# Fitting a small binder to the YbjN domain-containing protein

The target is the YbjN domain-containing protein from unclassified Rathayibacter.

Target sequence: MWLEGIALERRLRELDTPGPGDEPVDFDGQRLAAMVDALVALLDESFPSAVTADDPWEWQDSATFTHVTVDGAANRTSANLVICISRHGDLCFIALEAQEAYTREEFDALVEAEDLSPILAALDTENFTVAAEETLWARYDGPRVMSNSSWIERYFGYPI

Starting binder: PKIYLYVVRGGEAELVVPESSEDGSLTLEEYRDYRRYYRLNPKNPRFSAERDEDGNVVVIITVD

Folding the sequences together gives this model.
């Protein structure tokens, strides 16, 4: 499901429950890992031998779950397309090369529709919530303001 | 896609051409390098990007 604008803003606030920890209270890592495995399997149909997922156990971020990369050498865009997957709310977004590397105008111009369409279809099939990245850049004004400066930091951490 | 980068200074556009380019286009890696340069010199450049009718990517950096 694609979310943007006010609907995305509402969802971000709904996910941001008060509590002592930064992780979701009902986080199910095995369920989310199974969703990622199914996503990779679908993407392999469109991008054979070109899809990798980072090991979520090697991520030290309490916000990011994993990245799924469609290799630039095997796509028409000729650049890595990275699906950034949050620990929260089955949220993800698609980045060109890396989180926060490009503006939306650059992304829309540089990314080939023939690459993006099968990625969005696979994410929809596996019931991920795909967030418009520019809404995530907004200043964080939730209860964890001491720990986060933006919504993208809250749910996806800092870019590497 | 082929990437063409124009820098607009004082209302005048100039195509950024790398030394090794035969047609004036940039690879994505070259575009990233020029993009990083213009973010630092001058501060706060304006970026826009769109595809032209031939499917080429045209990026305009406006520096005032």
């Amino acid at each position: 499901m694609w979310l943007e604008g006010i609907a995305l803003e509402r969802r971000l606030r709904e996910l941001d429950t008060p509590g002592p920890g930064d992780e979701p209270v009902d986080f199910d890592g095995q369920r989310l890992a199974a969703m990622v495995d199914a996503l990779v399997a679908l993407l392999d149909e469109s991008f054979p031998s070109a899809v990798t997922a980072d090991d979520p156990w090697e991520w030290q971020d309490s916000a990011t779950f994993t990245h799924v990369t469609v290799d630039g050498a095997a796509n028409r865009t000729s650049a890595n397309l990275v699906i950034c997957i949050s620990r929260h709310g089955d949220l993800c977004f698609i980045a060109l090369e890396a989180q926060e590397a490009y503006t939306r105008e650059e992304f829309d111009a540089l990314v080939e529709a023939e690459d993006l369409s099968p990625i969005l279809a696979a994410l929809d099939t596996e019931n991920f919530t795909v967030a418009a990245e520019e809404t995530l850049w907004a200043r964080y004004d939730g209860p964890r303001v001491m720990s986060n400066s933006s919504w993208i930091e809250r749910y996806f951490g800092y870019p590497i | 896609p082929k990437i063409y980068l124009y820098v607009v200074r004082g209302g005048e556009a100039e195509l950024v051409v790398p030394e090794s380019s035969e047609d004036g286009s940039l690879t994505l890696e070259e575009y990233r390098d020029y993009r990083r340069y213009y973010r630092l010199n001058p501060k706060n450049p304006r970026f826009s990007a769109e595809r032209d009718e031939d499917g080429n990517v045209v990026v305009i950096i406006t520096v005032d």

Every structure and every effect on binding described here is computed by a model; none has been measured in an experiment.

## The first strand and the helix

If I3L and Y31V are made together in the starting binder, which serves as the first parent sequence, binding to the target is likely to be much poorer. In the parent, Ile3 on the binder's first strand packs against target Leu110. Tyr31, on the helix, packs on target Tyr102 and Glu106 and hydrogen-bonds to Glu106. The model finds no reliable placement for the mutant, so its own contacts cannot be read. Valine cannot make tyrosine's side-chain hydrogen bond, which may be part of the loss, but the two changes are not separated. The parent sequence stays.

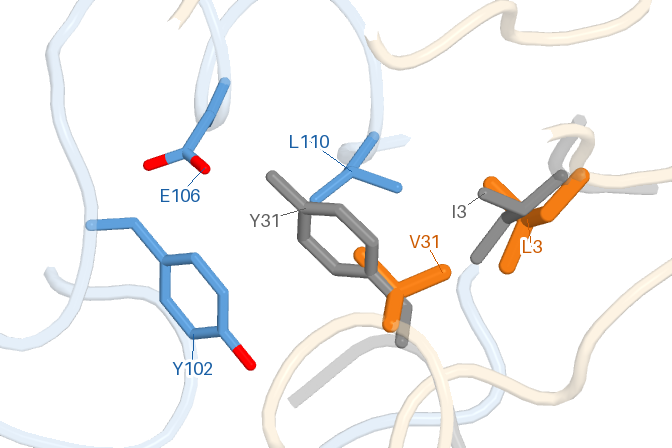
I3L and Y31V near target Tyr102, Glu106 and Leu110, with the old side chains in gray, the new ones in orange and the target's residues in blue. Throughout, dashed lines are the polar contacts of just the one model drawn; the description keeps to bonds found in a majority of the models.

## The third strand

R51F likely makes the binder, relative to the parent sequence, a much looser one. Arg51 lies on the binder's third strand. Its side chain hydrogen-bonds to the backbone of target Ala109, packs on that residue, and forms a salt bridge with target Glu112. The mutant has no dependable modelled pose. Phenylalanine carries no charge to pair with Glu112, a probable reason for the loss. The parent sequence is kept.

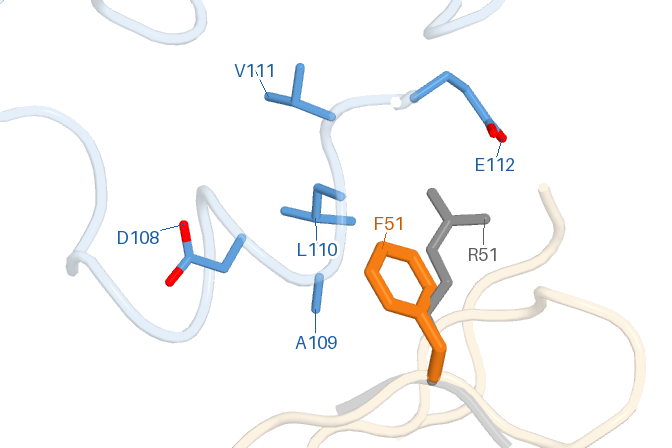
R51F beside target Ala109, Val111 and Glu112.

For the mutant A49K, the predicted change in affinity is a large loss. Ala49, also on the third strand, packs on target Glu105 and Glu106. Again the model cannot place the mutant with confidence. Lysine's positive charge should suit two glutamates, so its extra length and bulk are the likelier problem. The parent sequence does not change.

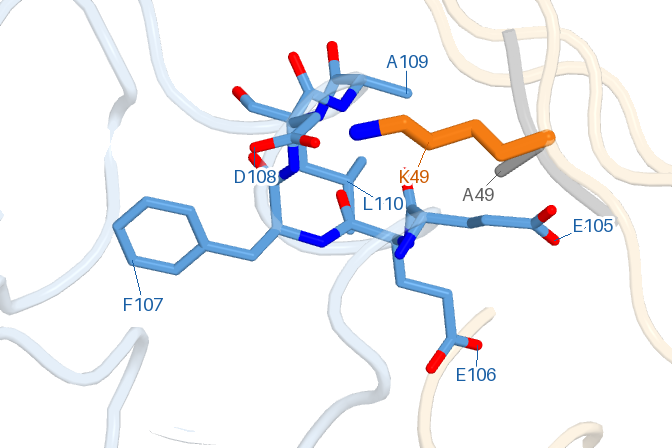
A49K beside target Glu105 and Glu106.

## The helix and the first residue

Let's talk about L28Q with Y31D: the pair is predicted to hurt binding to the target. Both residues sit on the helix. Leu28 packs on target Tyr102 and Leu110, and Tyr31 packs on Tyr102 and Glu106 while hydrogen-bonding to Glu106. No trustworthy pose emerges for the mutant. Aspartate would bring a negative charge towards the negative Glu106, which may contribute, though the pair cannot be split into separate effects. The parent sequence remains.

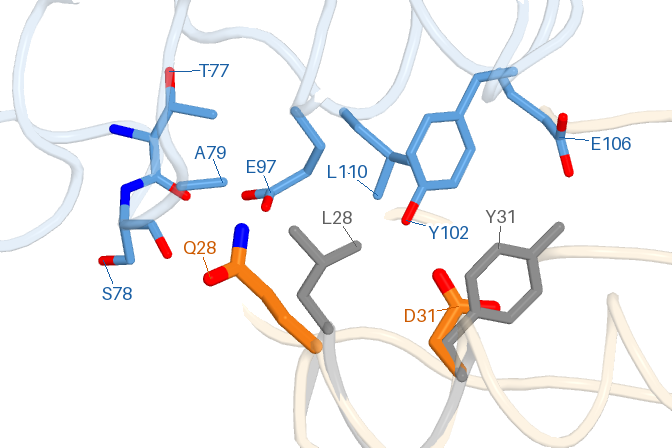
L28Q and Y31D near target Tyr102, Glu106 and Leu110.

For this binder, P1A with R32K is predicted to help binding. Pro1, in the loop that opens the chain, packs on target Glu112; Ala1 instead makes a backbone hydrogen bond to it. On the helix, Arg32 forms a salt bridge with target Glu97 and packs on Tyr102. Lys32 keeps the salt bridge and packs on Glu97, but gives up Tyr102. Elsewhere, binder Phe47 gains packing on target Glu106. Lysine preserves the positive charge that Glu97 favors, but this mutant alone cannot say which change matters more. It becomes the new parent sequence.

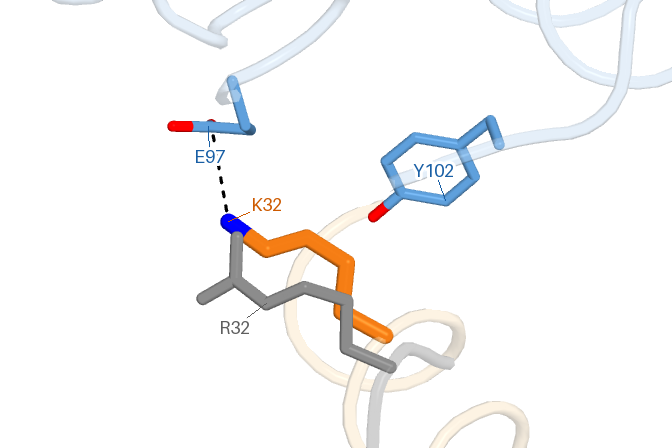
R32K beside target Glu97 and Tyr102.

If K32R is made, binding to the target is likely to be poorer. This restores arginine while leaving Ala1 in place. Arg32 keeps the salt bridge with target Glu97 but loses the packing on it. Tyr31 gains packing on Tyr102, while Phe47 loses its contact with Glu106. Both side chains are positive, so charge alone does not explain the preference for lysine. The parent sequence, with Lys32, stands.

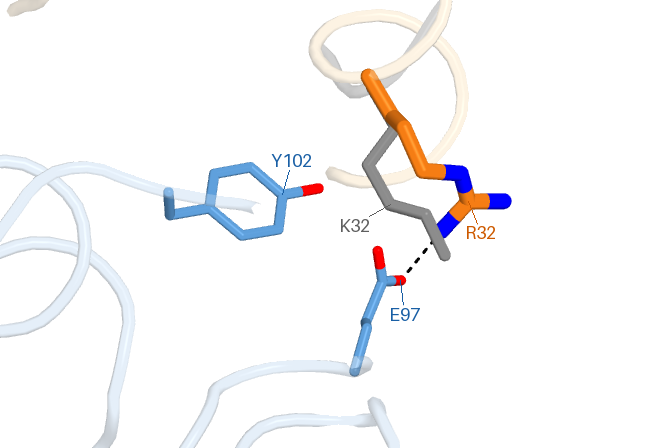
K32R beside target Glu97 and Tyr102.

L28R likely makes the binder a looser one than the parent sequence. Leu28 now packs on target Ser78 and Leu110. In the mutant, the Arg28 side chain hydrogen-bonds to the backbone of Thr77 and packs on Ala79 and Leu110, while Tyr31 loses its packing on Leu110. Perhaps a charged side chain beside greasy Leu110 costs more than the new hydrogen bond returns. The parent sequence is unchanged.

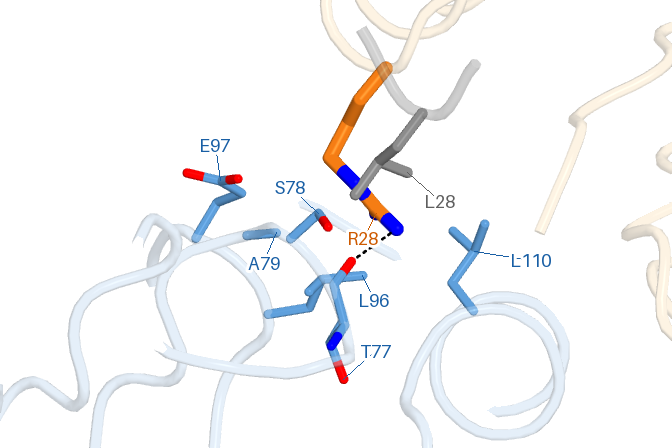
L28R near target Thr77, Ser78, Ala79 and Leu110.

## The fourth strand

For the mutant V57A, the predicted change in affinity is a large gain. Val57, on the fourth strand, packs on target Ala109 and Leu110; Ala57 touches only Ala109. Its neighbors do more, however. The Arg51 side chain gains a hydrogen bond to the backbone of target Val111, and Val59 now packs on Leu110. A plausible reading is that the smaller side chain lets the surrounding residues fit better. This mutant becomes the new parent sequence.

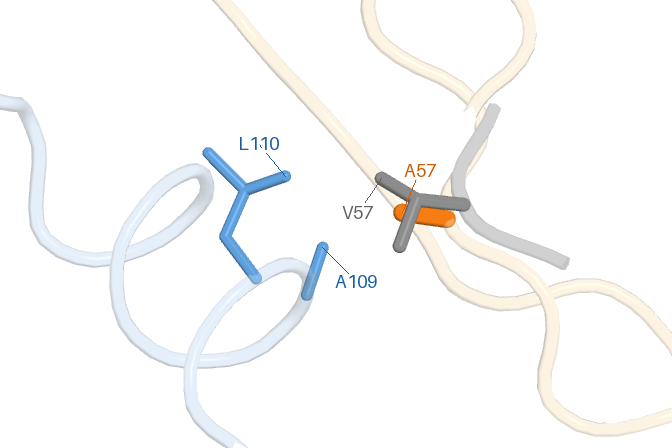
V57A beside target Ala109 and Leu110.

## Along the helix and into the loop

Let's talk about L40E with K43P: together they are predicted to leave binding to the target about the same. Leu40 is on the helix and Lys43 in the loop that follows. Neither has a steady contact with the target, and neither do Glu40 and Pro43. That distance from the interface probably explains the small effect. The parent sequence is retained.

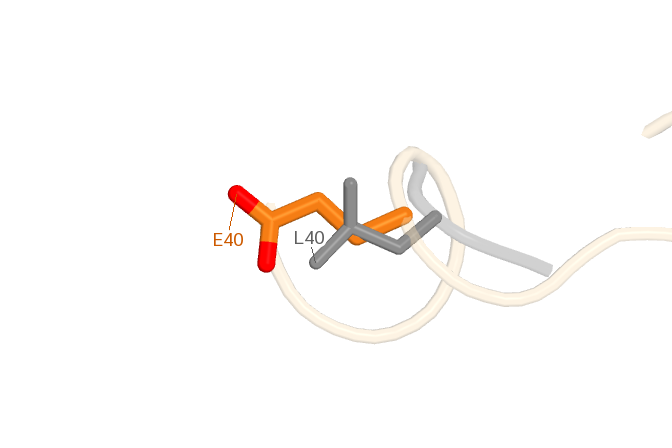
L40E, at a site with no target residue close enough to be drawn.

For this binder, Y31L with R35I is predicted to hinder binding severely. Tyr31 hydrogen-bonds to target Glu106 and packs on Leu110. Arg35, a little further along the helix, forms a salt bridge with Glu106, packs on Glu106 and Tyr102, and uses its side chain to hydrogen-bond to the backbone of Ala101. The mutant's pose is too uncertain to interpret. Both replacements are purely greasy and offer Glu106 no polar partner, a likely factor, but their shares are unknown. The parent sequence holds.

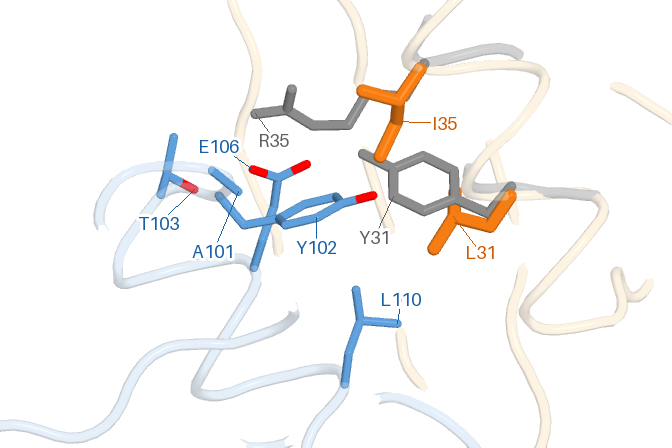
Y31L and R35I near target Ala101, Tyr102, Glu106 and Leu110.

## The third and fourth strands together

If F47I and E50Q are made together, binding to the target is likely to be comparable. Both lie on the third strand. Phe47 makes only light contact with target Thr103 and Glu106, whereas Ile47 packs on Glu106. Gln50 keeps the faint touch on Ala109 that Glu50 has. Ala49 gains a backbone hydrogen bond to Glu105, but Val59 loses its packing on Leu110. These gains and losses may roughly cancel. The parent sequence stays in place.

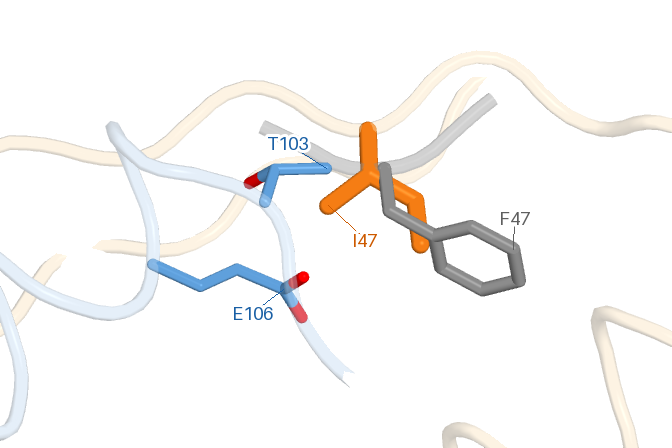
F47I beside target Thr103 and Glu106.

F47V with V59N likely makes the binder a much looser one than the parent sequence. Val47 has no steady target contact. On the fourth strand, Val59 packs on target Leu110, but Asn59 only grazes Tyr102. The whole pose shifts, and Tyr31 comes to pack on Tyr102. Polar asparagine is a poor match for Leu110, which may matter here, although the changes come as a pair. The parent sequence is not replaced.

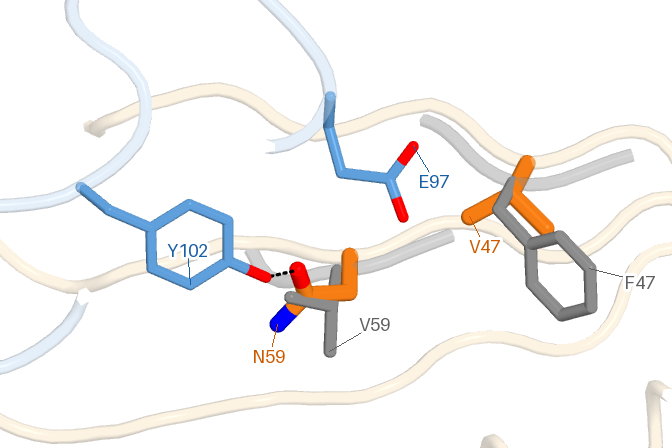
F47V and V59N near target Glu97 and Tyr102.

For the mutant V59W, the predicted change in affinity is a large loss. Val59's packing on target Leu110 is the contact at stake, and the mutant cannot be placed reliably. Tryptophan is also greasy, so its much greater size is the likelier fault. The parent sequence continues.

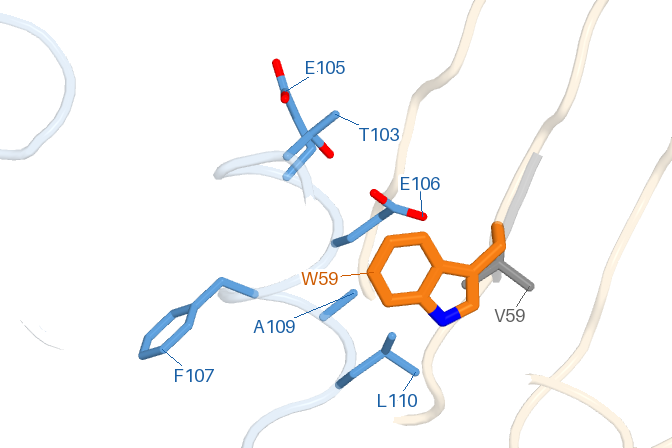
V59W near target Glu106, Ala109 and Leu110.

Let's talk about A57Y: it is predicted to hurt binding to the target badly. Ala57 packs on target Ala109. With tyrosine there, the model offers no pose worth reading in detail. A large ring probably crowds a site where alanine is already favored over valine. The parent sequence keeps Ala57.

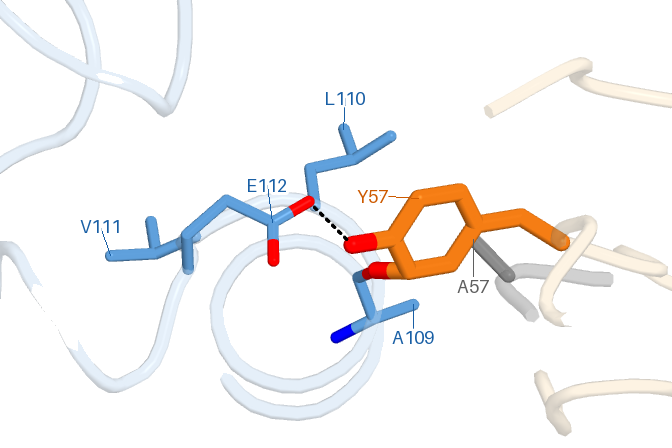
A57Y beside target Ala109, Leu110 and Val111.

For this binder, S48K with V59T is predicted to hinder binding strongly. Ser48, on the third strand, lightly touches target Glu105 and Glu106; Val59 packs on Leu110. The mutant's placement is unreliable. Threonine is close to valine in size but more polar, so it may suit Leu110 less well. The effect of Lys48 cannot be told apart from it. The parent sequence is still the one to beat.

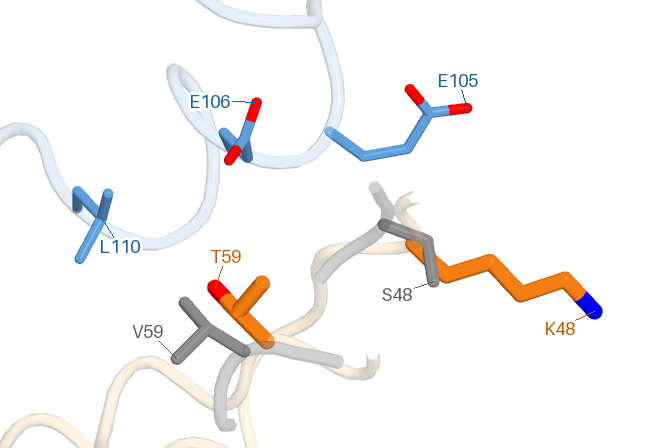
S48K and V59T near target Glu105, Glu106 and Leu110.

## The glutamate contacts

If K32H and A49H are made together, binding to the target is likely to be much poorer. Lys32 forms a salt bridge with target Glu97, and Ala49 packs on Glu105 and Glu106. No firm pose is available for the mutant. Histidine is far bulkier than alanine, and lysine at position 49 is also strongly disfavored, so crowding there is a reasonable suspect. The share due to His32 is unknown. The parent sequence carries on.

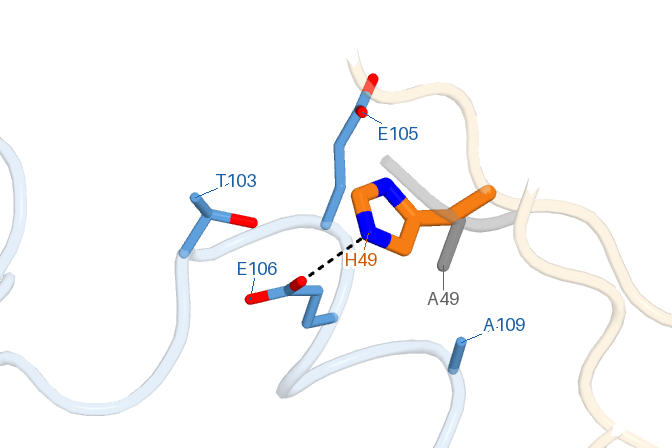
A49H beside target Glu105, Glu106 and Ala109.

R35K likely makes the binder a looser one than the parent sequence. Lys35 retains the side-chain hydrogen bond to the backbone of target Ala101 and the salt bridge with Glu106. What disappears is Arg35's packing on Tyr102 and Glu106. Lysine has the right charge, but its slimmer end probably covers less of this surface. The parent sequence keeps Arg35.

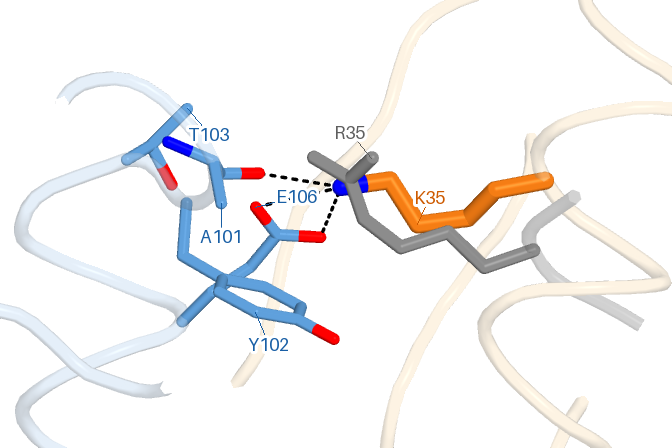
R35K beside target Ala101, Tyr102 and Glu106.

For the mutant R35P, the predicted change in affinity is a large loss. Pro35 merely brushes target Glu106. Arg39 picks up a side-chain hydrogen bond to the backbone of Ala101, and Tyr31 packs on Tyr102. Against that, Lys32 loses its salt bridge with Glu97 and Val59 its packing on Leu110. Proline tends to disrupt helices, which could explain losses beyond its own position. The parent sequence is unchanged.

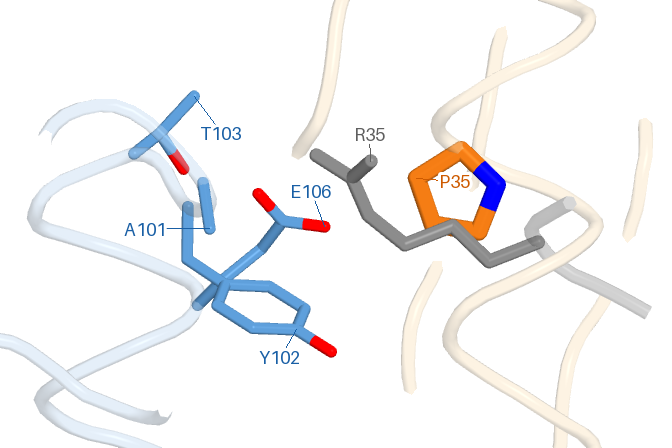
R35P beside target Ala101, Tyr102 and Glu106.

## The best design

The best design overall is the starting binder with P1A, R32K and V57A, and its predicted binding is far better than the start's.

Final binder: AKIYLYVVRGGEAELVVPESSEDGSLTLEEYKDYRRYYRLNPKNPRFSAERDEDGNAVVIITVD

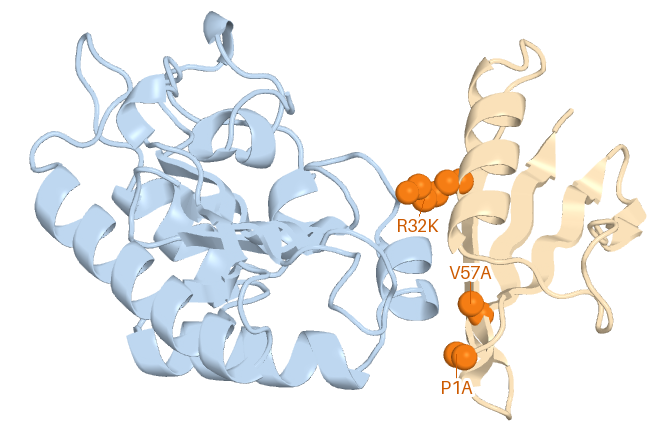
The whole final complex, with the target in pale blue, the binder in pale orange and the side chains that differ from the start as orange spheres.

## What this target wants from a binder

The predictions favor a binder that meets the target's glutamates with well-placed positive charge and its Leu110 with modest, greasy side chains.

On the helix, position 35 wants arginine: lysine keeps the charge but is weaker, and proline is much worse. Position 32 favors lysine over arginine opposite Glu97. Leucine suits position 28 better than arginine does. Tyrosine looks valuable at position 31, but every change there comes with another, so its own weight is uncertain.

On the strands, Arg51 appears important for reaching Ala109 and its neighbors, and phenylalanine is a poor substitute. Positions 49 and 57 favor alanine; large side chains are best avoided at both. Valine fits position 59, where tryptophan is far too costly; asparagine and threonine also look unpromising, though neither is tested alone. Ile3 contacts Leu110, but its only replacement is paired with a change at Tyr31.

Ala1 belongs to the best design, yet its separate contribution is unresolved. Positions 40 and 43, away from the target, tolerate their paired change and offer little obvious leverage on binding.